# Reading a nanobody's interface with a MarR family regulator

The starting design was a 123-residue nanobody set against a mostly helical surface of its target, a putative MarR family transcriptional regulator from Chloroflexota.

Target sequence: MNASNQTCAQTILDTVPIIIQAIRVEMRRERMHDLSVPQFRTLAYIARHPGCSLSDVAEFIGLTLPSMSVLINGLVVQGLVLRQTSLIDRRRITLTLTEAGSDVYQRARQGTIAWLQRLLEPLSEEERQTIVRAMELLRPIFVAEMLEQKSESVEKESTRT

Starting design: QVQLQESGGGLVQPGGSLRLSCAASGFILDSDYLNWVRQAPGEGREWVSSINLLSGNTYYADSVKGRFTIARDNVKNTLYLLMDSLKSDDTAVYYCARSSYLARDYERLFDSWGQGTQVTVSS

Predicted structure:
Amino acid sequence: MNASNQTCAQTILDTVPIIIQAIRVEMRRERMHDLSVPQFRTLAYIARHPGCSLSDVAEFIGLTLPSMSVLINGLVVQGLVLRQTSLIDRRRITLTLTEAGSDVYQRARQGTIAWLQRLLEPLSEEERQTIVRAMELLRPIFVAEMLEQKSESVEKESTRT
Amino acid sequence: QVQLQESGGGLVQPGGSLRLSCAASGFILDSDYLNWVRQAPGEGREWVSSINLLSGNTYYADSVKGRFTIARDNVKNTLYLLMDSLKSDDTAVYYCARSSYLARDYERLFDSWGQGTQVTVSS
Repeated sequence: MNASNQTCAQTILDTVPIIIQAIRVEMRRERMHDLSVPQFRTLAYIARHPGCSLSDVAEFIGLTLPSMSVLINGLVVQGLVLRQTSLIDRRRITLTLTEAGSDVYQRARQGTIAWLQRLLEPLSEEERQTIVRAMELLRPIFVAEMLEQKSESVEKESTRT
Repeated sequence: QVQLQESGGGLVQPGGSLRLSCAASGFILDSDYLNWVRQAPGEGREWVSSINLLSGNTYYADSVKGRFTIARDNVKNTLYLLMDSLKSDDTAVYYCARSSYLARDYERLFDSWGQGTQVTVSS
């Protein structure tokens, strides 16, 4: 059962788009929260990193700073995110969830988790544990890659004529 | 914020054992990783071991696998590194660090650090 590097890469390529599409369909079906996937990921990041900067979120989400600013402004207008100037460094803008933002995020998160749990019910505990370990290995690889690609895209855009 | 404080370092002979502790407090999610990272004199930081707080899964660098054990005590909110069969190459400052992901060699993914504790292995 040991996968080669090539087999591992092919399996990721063939599997991940199906998972992403299924989650997107389920999130649209739940009409009680009007969060897009980027909005949900933004709230998730801020929930994990209260007081983070706009640029931290932009790097994680994979958006340009102007696009991330537009997304954050929308969340602020909706009363879900609080934007504050740092008391220590007045050039810094920090982000936290409001109580409403936390509630919206937690409800969306919990609904999606419950749906995933139903899908995973037929698997054995060993099979579910295998999936958890696989995801723990994969996640940092792609987070690091996304941050690298963001830096390269900014560099290419600044040098294009 | 997250506060991390290491202790338990010291001088030990080759082949000896040592237990490092890290007191962790503040905003730590159950899905976070607690990590041990070391830095030898004049060298960069080297990832040693990680544990995920939700799954309990543990990870080790090849250089320490089979000799070191990462563990935690949920009651005391304490992370441990049990180091056996110590070698001179293990001489370093050992840091406790928090991350949202299994960071390993991606140093920028470690987002909170302790002050470190010195481990010296010499005869």

Residues are numbered sequentially along each chain, not by an antibody scheme. Every structure and every change in binding described here was predicted, not measured.

The binder's CDR1 loop laid Phe27 and Leu29 against target Arg48. Its Tyr33 joined Asn52, Ser55, Asn57 and Tyr59 of CDR2 around target Glu136, while CDR3 covered a largely nonpolar stretch from target Leu137 to Leu147. Each trial edited the best design so far, called the reference, and was compared with it.

## CDR2 and CDR3 along the target helix

Introducing N57W brought a steep decline in predicted binding. Binder Asn57 had rested against target Arg133 and Glu136 and hydrogen-bonded to both, as suits an amide that can both donate and accept. The variant could not be placed reliably on the target. A bulky indole probably could not reproduce that polar arrangement, and the starting design remained the reference.

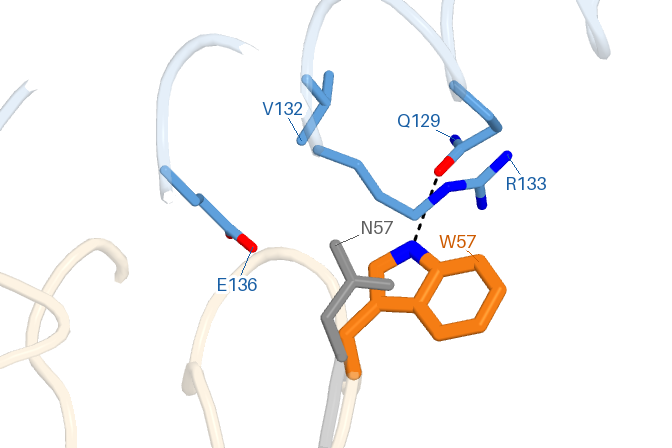
N57W beside target Gln129, Val132, Arg133 and Glu136, with the old side chain gray, the new one orange and the target's residues blue. Throughout, dashed lines are the polar contacts of just the one model drawn; the discussion ignores those that don't recur across predictions.

The next trial, S55W/Y106I, was marked as probably a much worse binder. Binder Ser55 had hydrogen-bonded to target Glu136, and binder Tyr106 had covered target Pro140, Ile141 and Ala144. No dependable binding geometry emerged afterward. Either replacing a small hydroxyl group with bulk or removing a broad ring could have been responsible, and neither edit was kept.

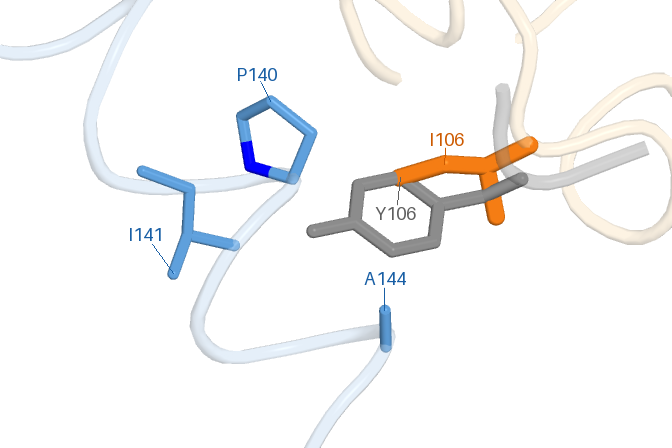
The Y106I edit with target Pro140, Ile141 and Ala144.

For R108W, the computed verdict was a roughly equivalent binder. Binder Arg108 had formed a salt bridge with target Glu59 and leaned on Leu147, whereas tryptophan only grazed target Ala144 and Leu147. Binder Tyr59, Tyr106 and Leu109 also lost some packing. That these losses made so little difference suggested the salt bridge was dispensable, but with no gain the reference kept arginine.

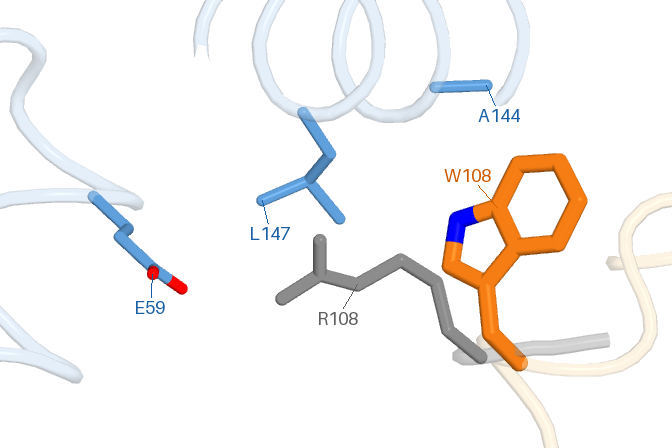
R108W with target Glu59, Ala144 and Leu147.

The Y101R change seemed, in the prediction, to hurt badly. The ring of binder Tyr101 had lain across target Arg139, Pro140 and Val143, and without it the binder's placement became uncertain. Arginine would trade a flat packing surface for a positive charge near target Arg139, a plausible double penalty. Tyrosine stayed.

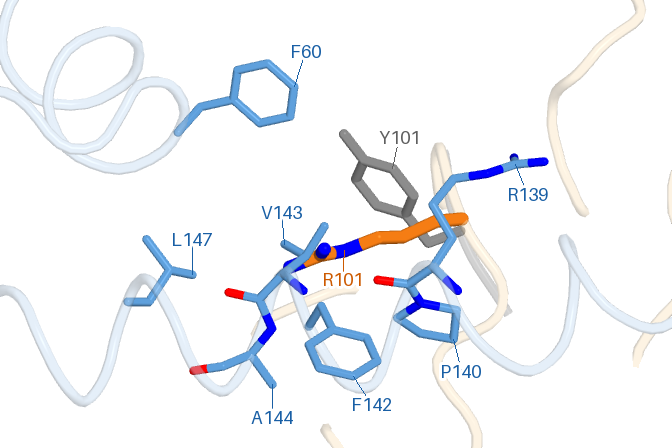
Y101R laid onto the earlier design's pose, with target residues including Arg139, Pro140 and Val143.

Judged against the reference, the L102N variant's predicted hold was far looser. Binder Leu102 had met target Leu137 in a simple hydrophobic contact, and the variant gave no trustworthy pose. Asparagine is close to leucine in size, so its polarity was the likelier problem: an amide gains little by leaving water for a hydrocarbon surface. The edit was dropped.

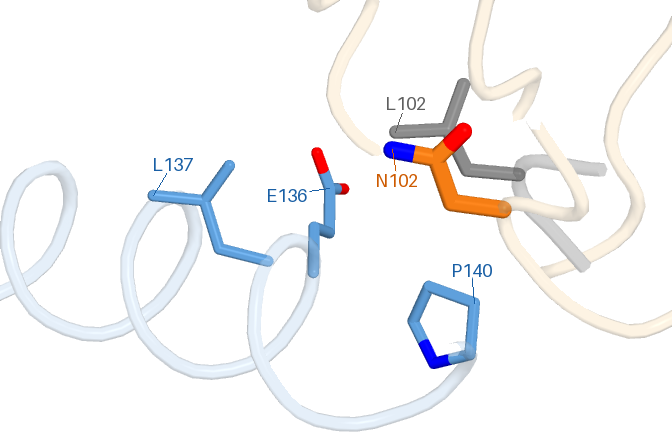
L102N with target Glu136, Leu137 and Pro140.

Introducing R104A produced a large fall in computed binding. Binder Arg104 had only brushed target Leu137, yet the alanine variant could not be positioned with any certainty. So faint a contact did not explain the result. The reference was unchanged.

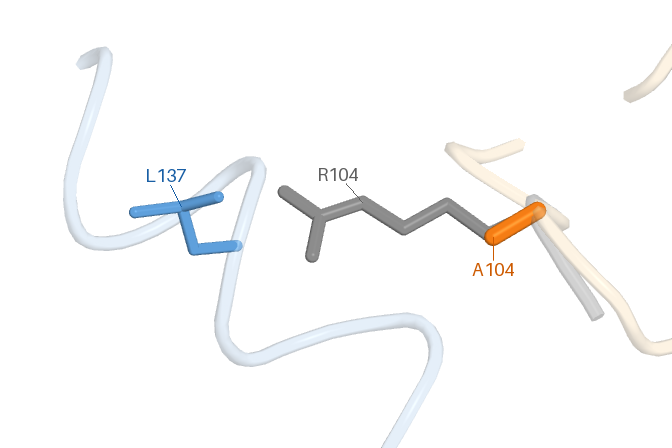
R104A laid onto the earlier design's pose, with target Leu137.

## Around target Glu136 and Arg48

N52S was marked by the prediction as probably a better binder. Binder Asn52 had simply rested on target Glu136, whereas serine hydrogen-bonded to it. Binder Tyr33 gave up its own hydrogen bond to that glutamate but stayed in contact. The shorter side chain may have put a donor at a better distance from the carboxylate. This variant became the reference.

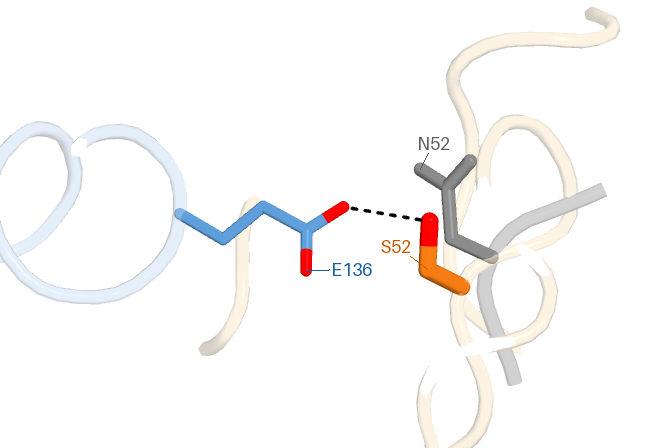
N52S with target Glu136.

The computed verdict on S31D was an improved binder. Binder Ser31 had scarcely reached target Arg48, but aspartate formed a salt bridge with it. The gain probably came from setting a negative charge beside the arginine while adding little bulk. S31D was carried forward with N52S.

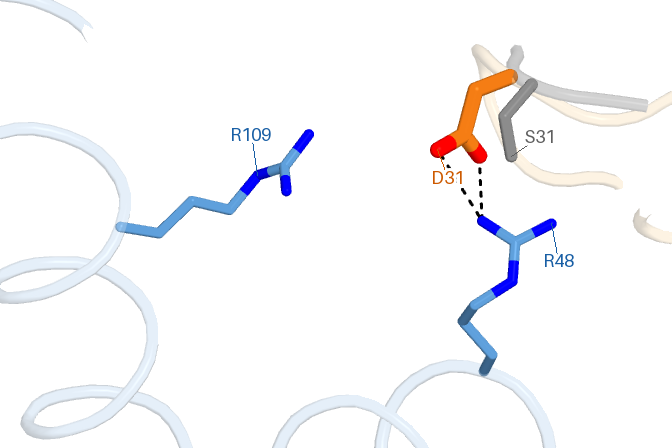
S31D with target Arg48 and Arg109.

The L29F/S100E change seemed to help predicted binding. Binder Phe29 lay against target Arg48, as leucine had. Binder Ser100 had made only glancing contact with that arginine, whereas Glu100 packed along it, formed a salt bridge with it and hydrogen-bonded to target His49. Binder Arg98 also ended up near target Arg48, a potentially repulsive pairing. The glutamate's contacts offered the more visible explanation, but an aromatic ring also suits an arginine, and neither edit was made alone. Both entered the reference.

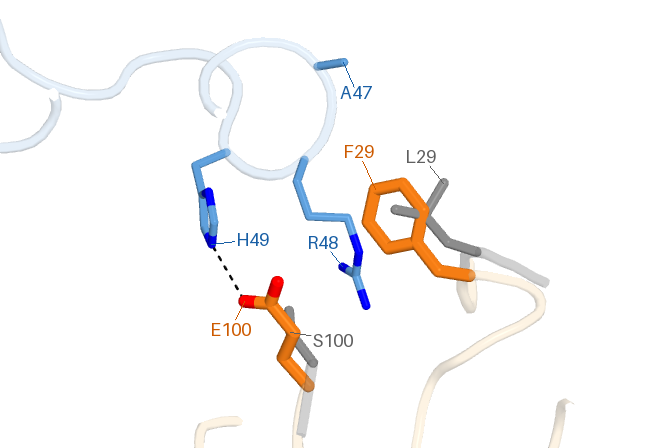
L29F/S100E with target Ala47, Arg48 and His49.

Against this new reference, the D32G variant's modelled grip was much looser. Binder Asp32 had formed a salt bridge with target Arg48, and glycine made no lasting contact. Losing the charge was the simplest explanation, although glycine may also have made CDR1 more flexible. The other nearby acids apparently could not compensate, and Asp32 was retained.

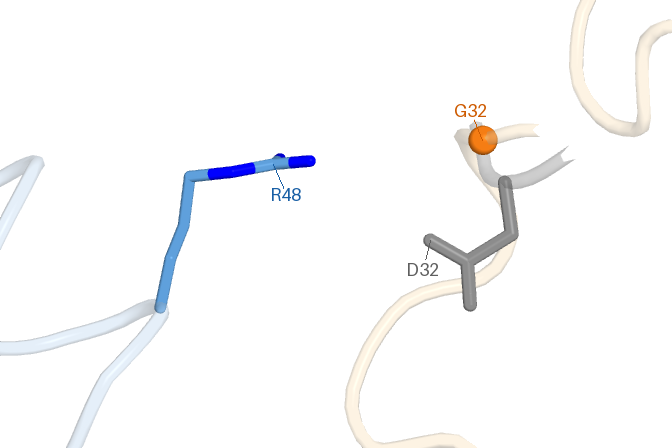
D32G with target Arg48.

## From target Arg133 to Leu147, and across to His49

Introducing Y59A/R108L led to a sharp decline in predicted binding. Binder Tyr59 had lain against target Arg133 and Leu137 while hydrogen-bonding to Glu136. In this reference, binder Arg108 merely rested on target Leu147. The variant had no reliable placement and was set aside. Because position 108 had tolerated tryptophan, the lost tyrosine was the stronger suspect, though the trial could not separate the edits.

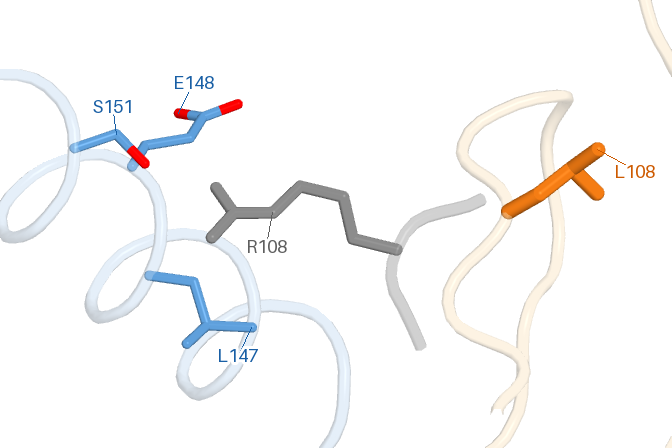
R108L laid onto the earlier design's pose, with target Leu147, Glu148 and Ser151.

E100W went down as probably a worse binder in the calculation. Tryptophan still packed against target Arg48 and His49, but the salt bridge and hydrogen bond made by binder Glu100 were gone. Covering this patch therefore appeared to be worth less than complementing its charge and polarity. Glutamate stayed in the reference.

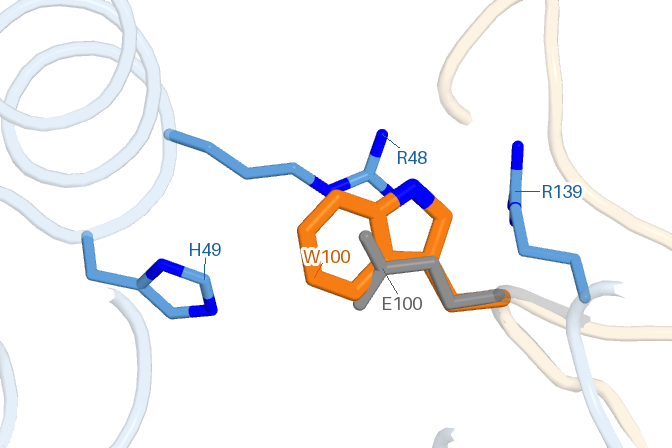
E100W with target Arg48, His49 and Arg139.

## The residues facing target Glu136 and Arg139

For Y33K, the predicted verdict was a severely impaired binder. Binder Tyr33 had sat against target Glu136. Lysine might have been expected to pair with that acid, but it ended up near the positively charged target Arg139, and the binder shifted position. Repulsion and the loss of ring packing probably both contributed. The edit was not kept.

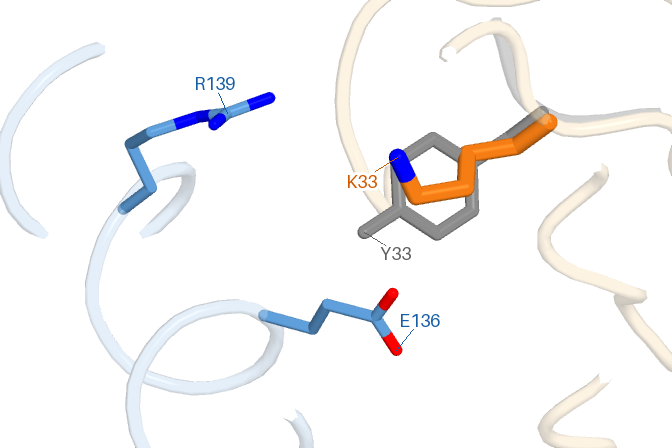
Y33K with target Glu136 and Arg139.

The S55F/Y59W change appeared to do great harm to computed binding. It removed the hydroxyls through which binder Ser55 and Tyr59 had hydrogen-bonded to target Glu136, and enlarged both side chains. No convincing pose resulted, so crowding around the glutamate was only an inference. As in the earlier trial with a large residue at position 55, a second edit prevented assigning the blame. The reference stood.

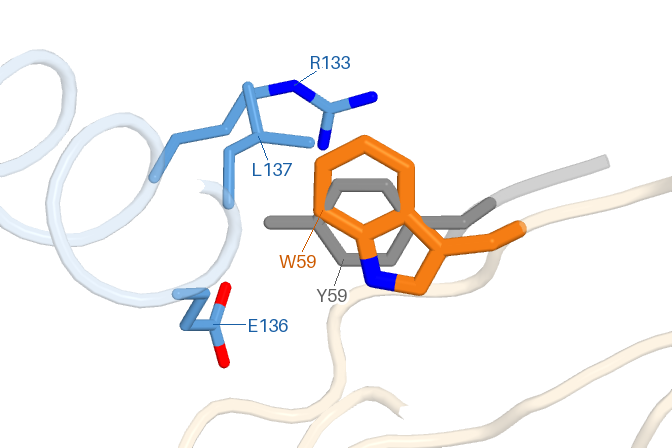
The Y59W edit with target Arg133, Glu136 and Leu137.

Compared with the reference, the S52R variant's predicted hold was far weaker. Arginine replaced the hydrogen bond of binder Ser52 with packing and a salt bridge to target Glu136, and binder Tyr33 regained its hydrogen bond there. However, the new charge lay close to target Arg139. Binder Ser55 and Asn57 lost their hydrogen bonds to the glutamate, and Asn57 also came away from target Arg133. The salt bridge seemingly cost more than it supplied, and serine was retained.

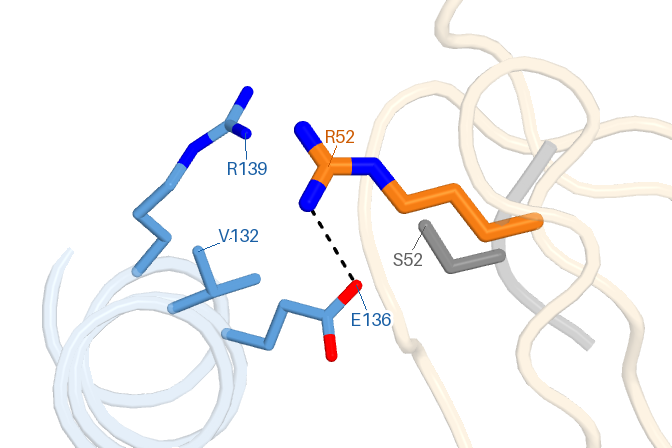
S52R with target Val132, Glu136 and Arg139.

## The arginines of CDR3

Introducing R98A gave a large drop in modelled binding. Binder Arg98 had sat near the like charge of target Arg48, and alanine made no consistent target contact. Removing the apparent repulsion also rearranged the contacts of CDR1: binder Phe29 lost its packing on target Arg48, and binder Asp31 lost its salt bridge. Binder Asp30 gained packing and a backbone hydrogen bond with that arginine, and binder Tyr33 hydrogen-bonded to target Glu136, evidently without making up the loss. Arg98 may have helped hold CDR1 in position, and it was kept.

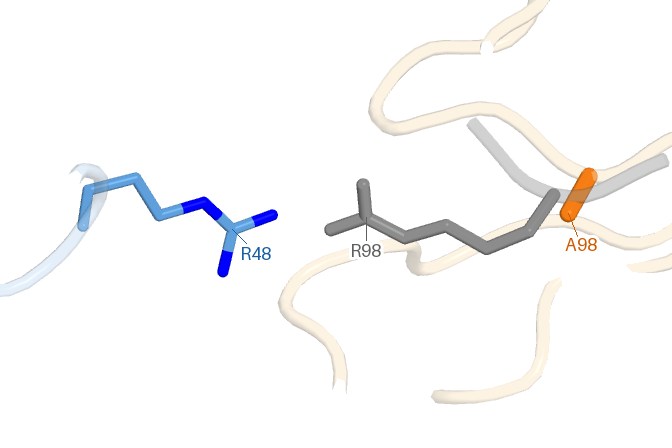
R98A with target Arg48.

R104E was marked as probably a far worse binder in the prediction. The faint contact between binder Arg104 and target Leu137 disappeared. Further along the loop, binder Tyr106 lifted off target Pro140 and Ile141, while binder Leu109 exchanged target Pro140 for Val143. Together with the alanine result, this suggested that Arg104 supported the shape or placement of CDR3. The edit was dropped.

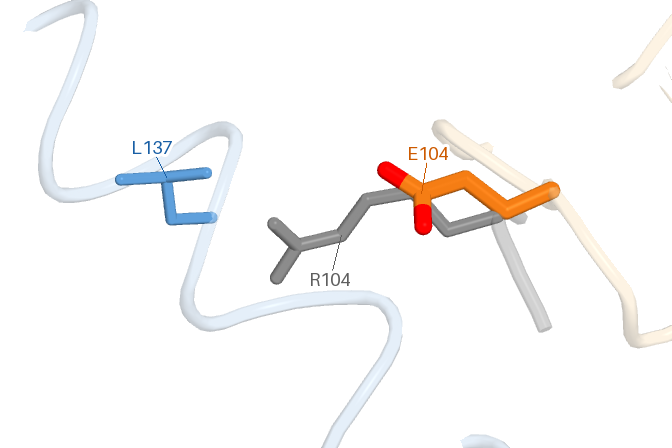
R104E with target Leu137.

## The interface as a whole

The best design of the series carried L29F/S31D/N52S/S100E. It was predicted to bind far better than the starting design, and its interface was modelled with confidence.

Final design: QVQLQESGGGLVQPGGSLRLSCAASGFIFDDDYLNWVRQAPGEGREWVSSISLLSGNTYYADSVKGRFTIARDNVKNTLYLLMDSLKSDDTAVYYCARSEYLARDYERLFDSWGQGTQVTVSS

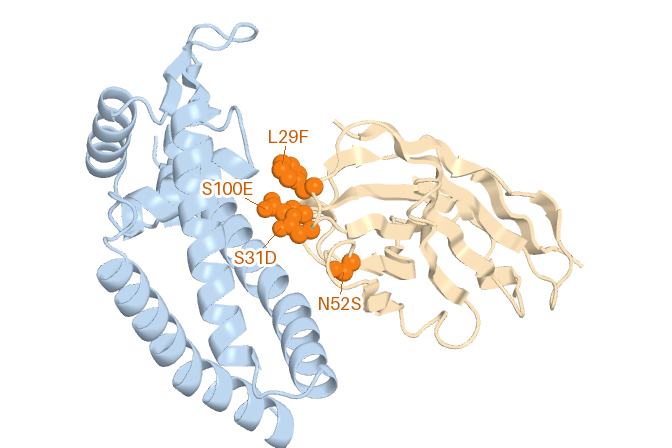
The whole final complex, with the target pale blue, the binder pale orange and the side chains that differ from the start shown as orange spheres.

At target Arg48, the predictions favored an acidic surround of binder Asp31, Asp32 and Glu100, the last also reaching target His49. Binder Phe29 packed alongside, although its separate contribution was unresolved. At target Glu136, they favored neutral hydrogen-bond donors, small at binder positions 52, 55 and 57, flanked by the rings of Tyr33 and Tyr59. Along target Leu137 to Ala144, the preferred designs kept aromatic or nonpolar side chains at binder positions 101, 102 and 106, although Leu102 was not among the final design's direct contacts. Binder position 108 tolerated tryptophan.

The predictions disfavored added bulk around target Glu136, positive charges near target Arg139 and the removal of acids facing target Arg48. They also favored keeping binder Arg98 and Arg104, whose direct contacts looked unhelpful or negligible but which may have positioned the loops that carried the interface.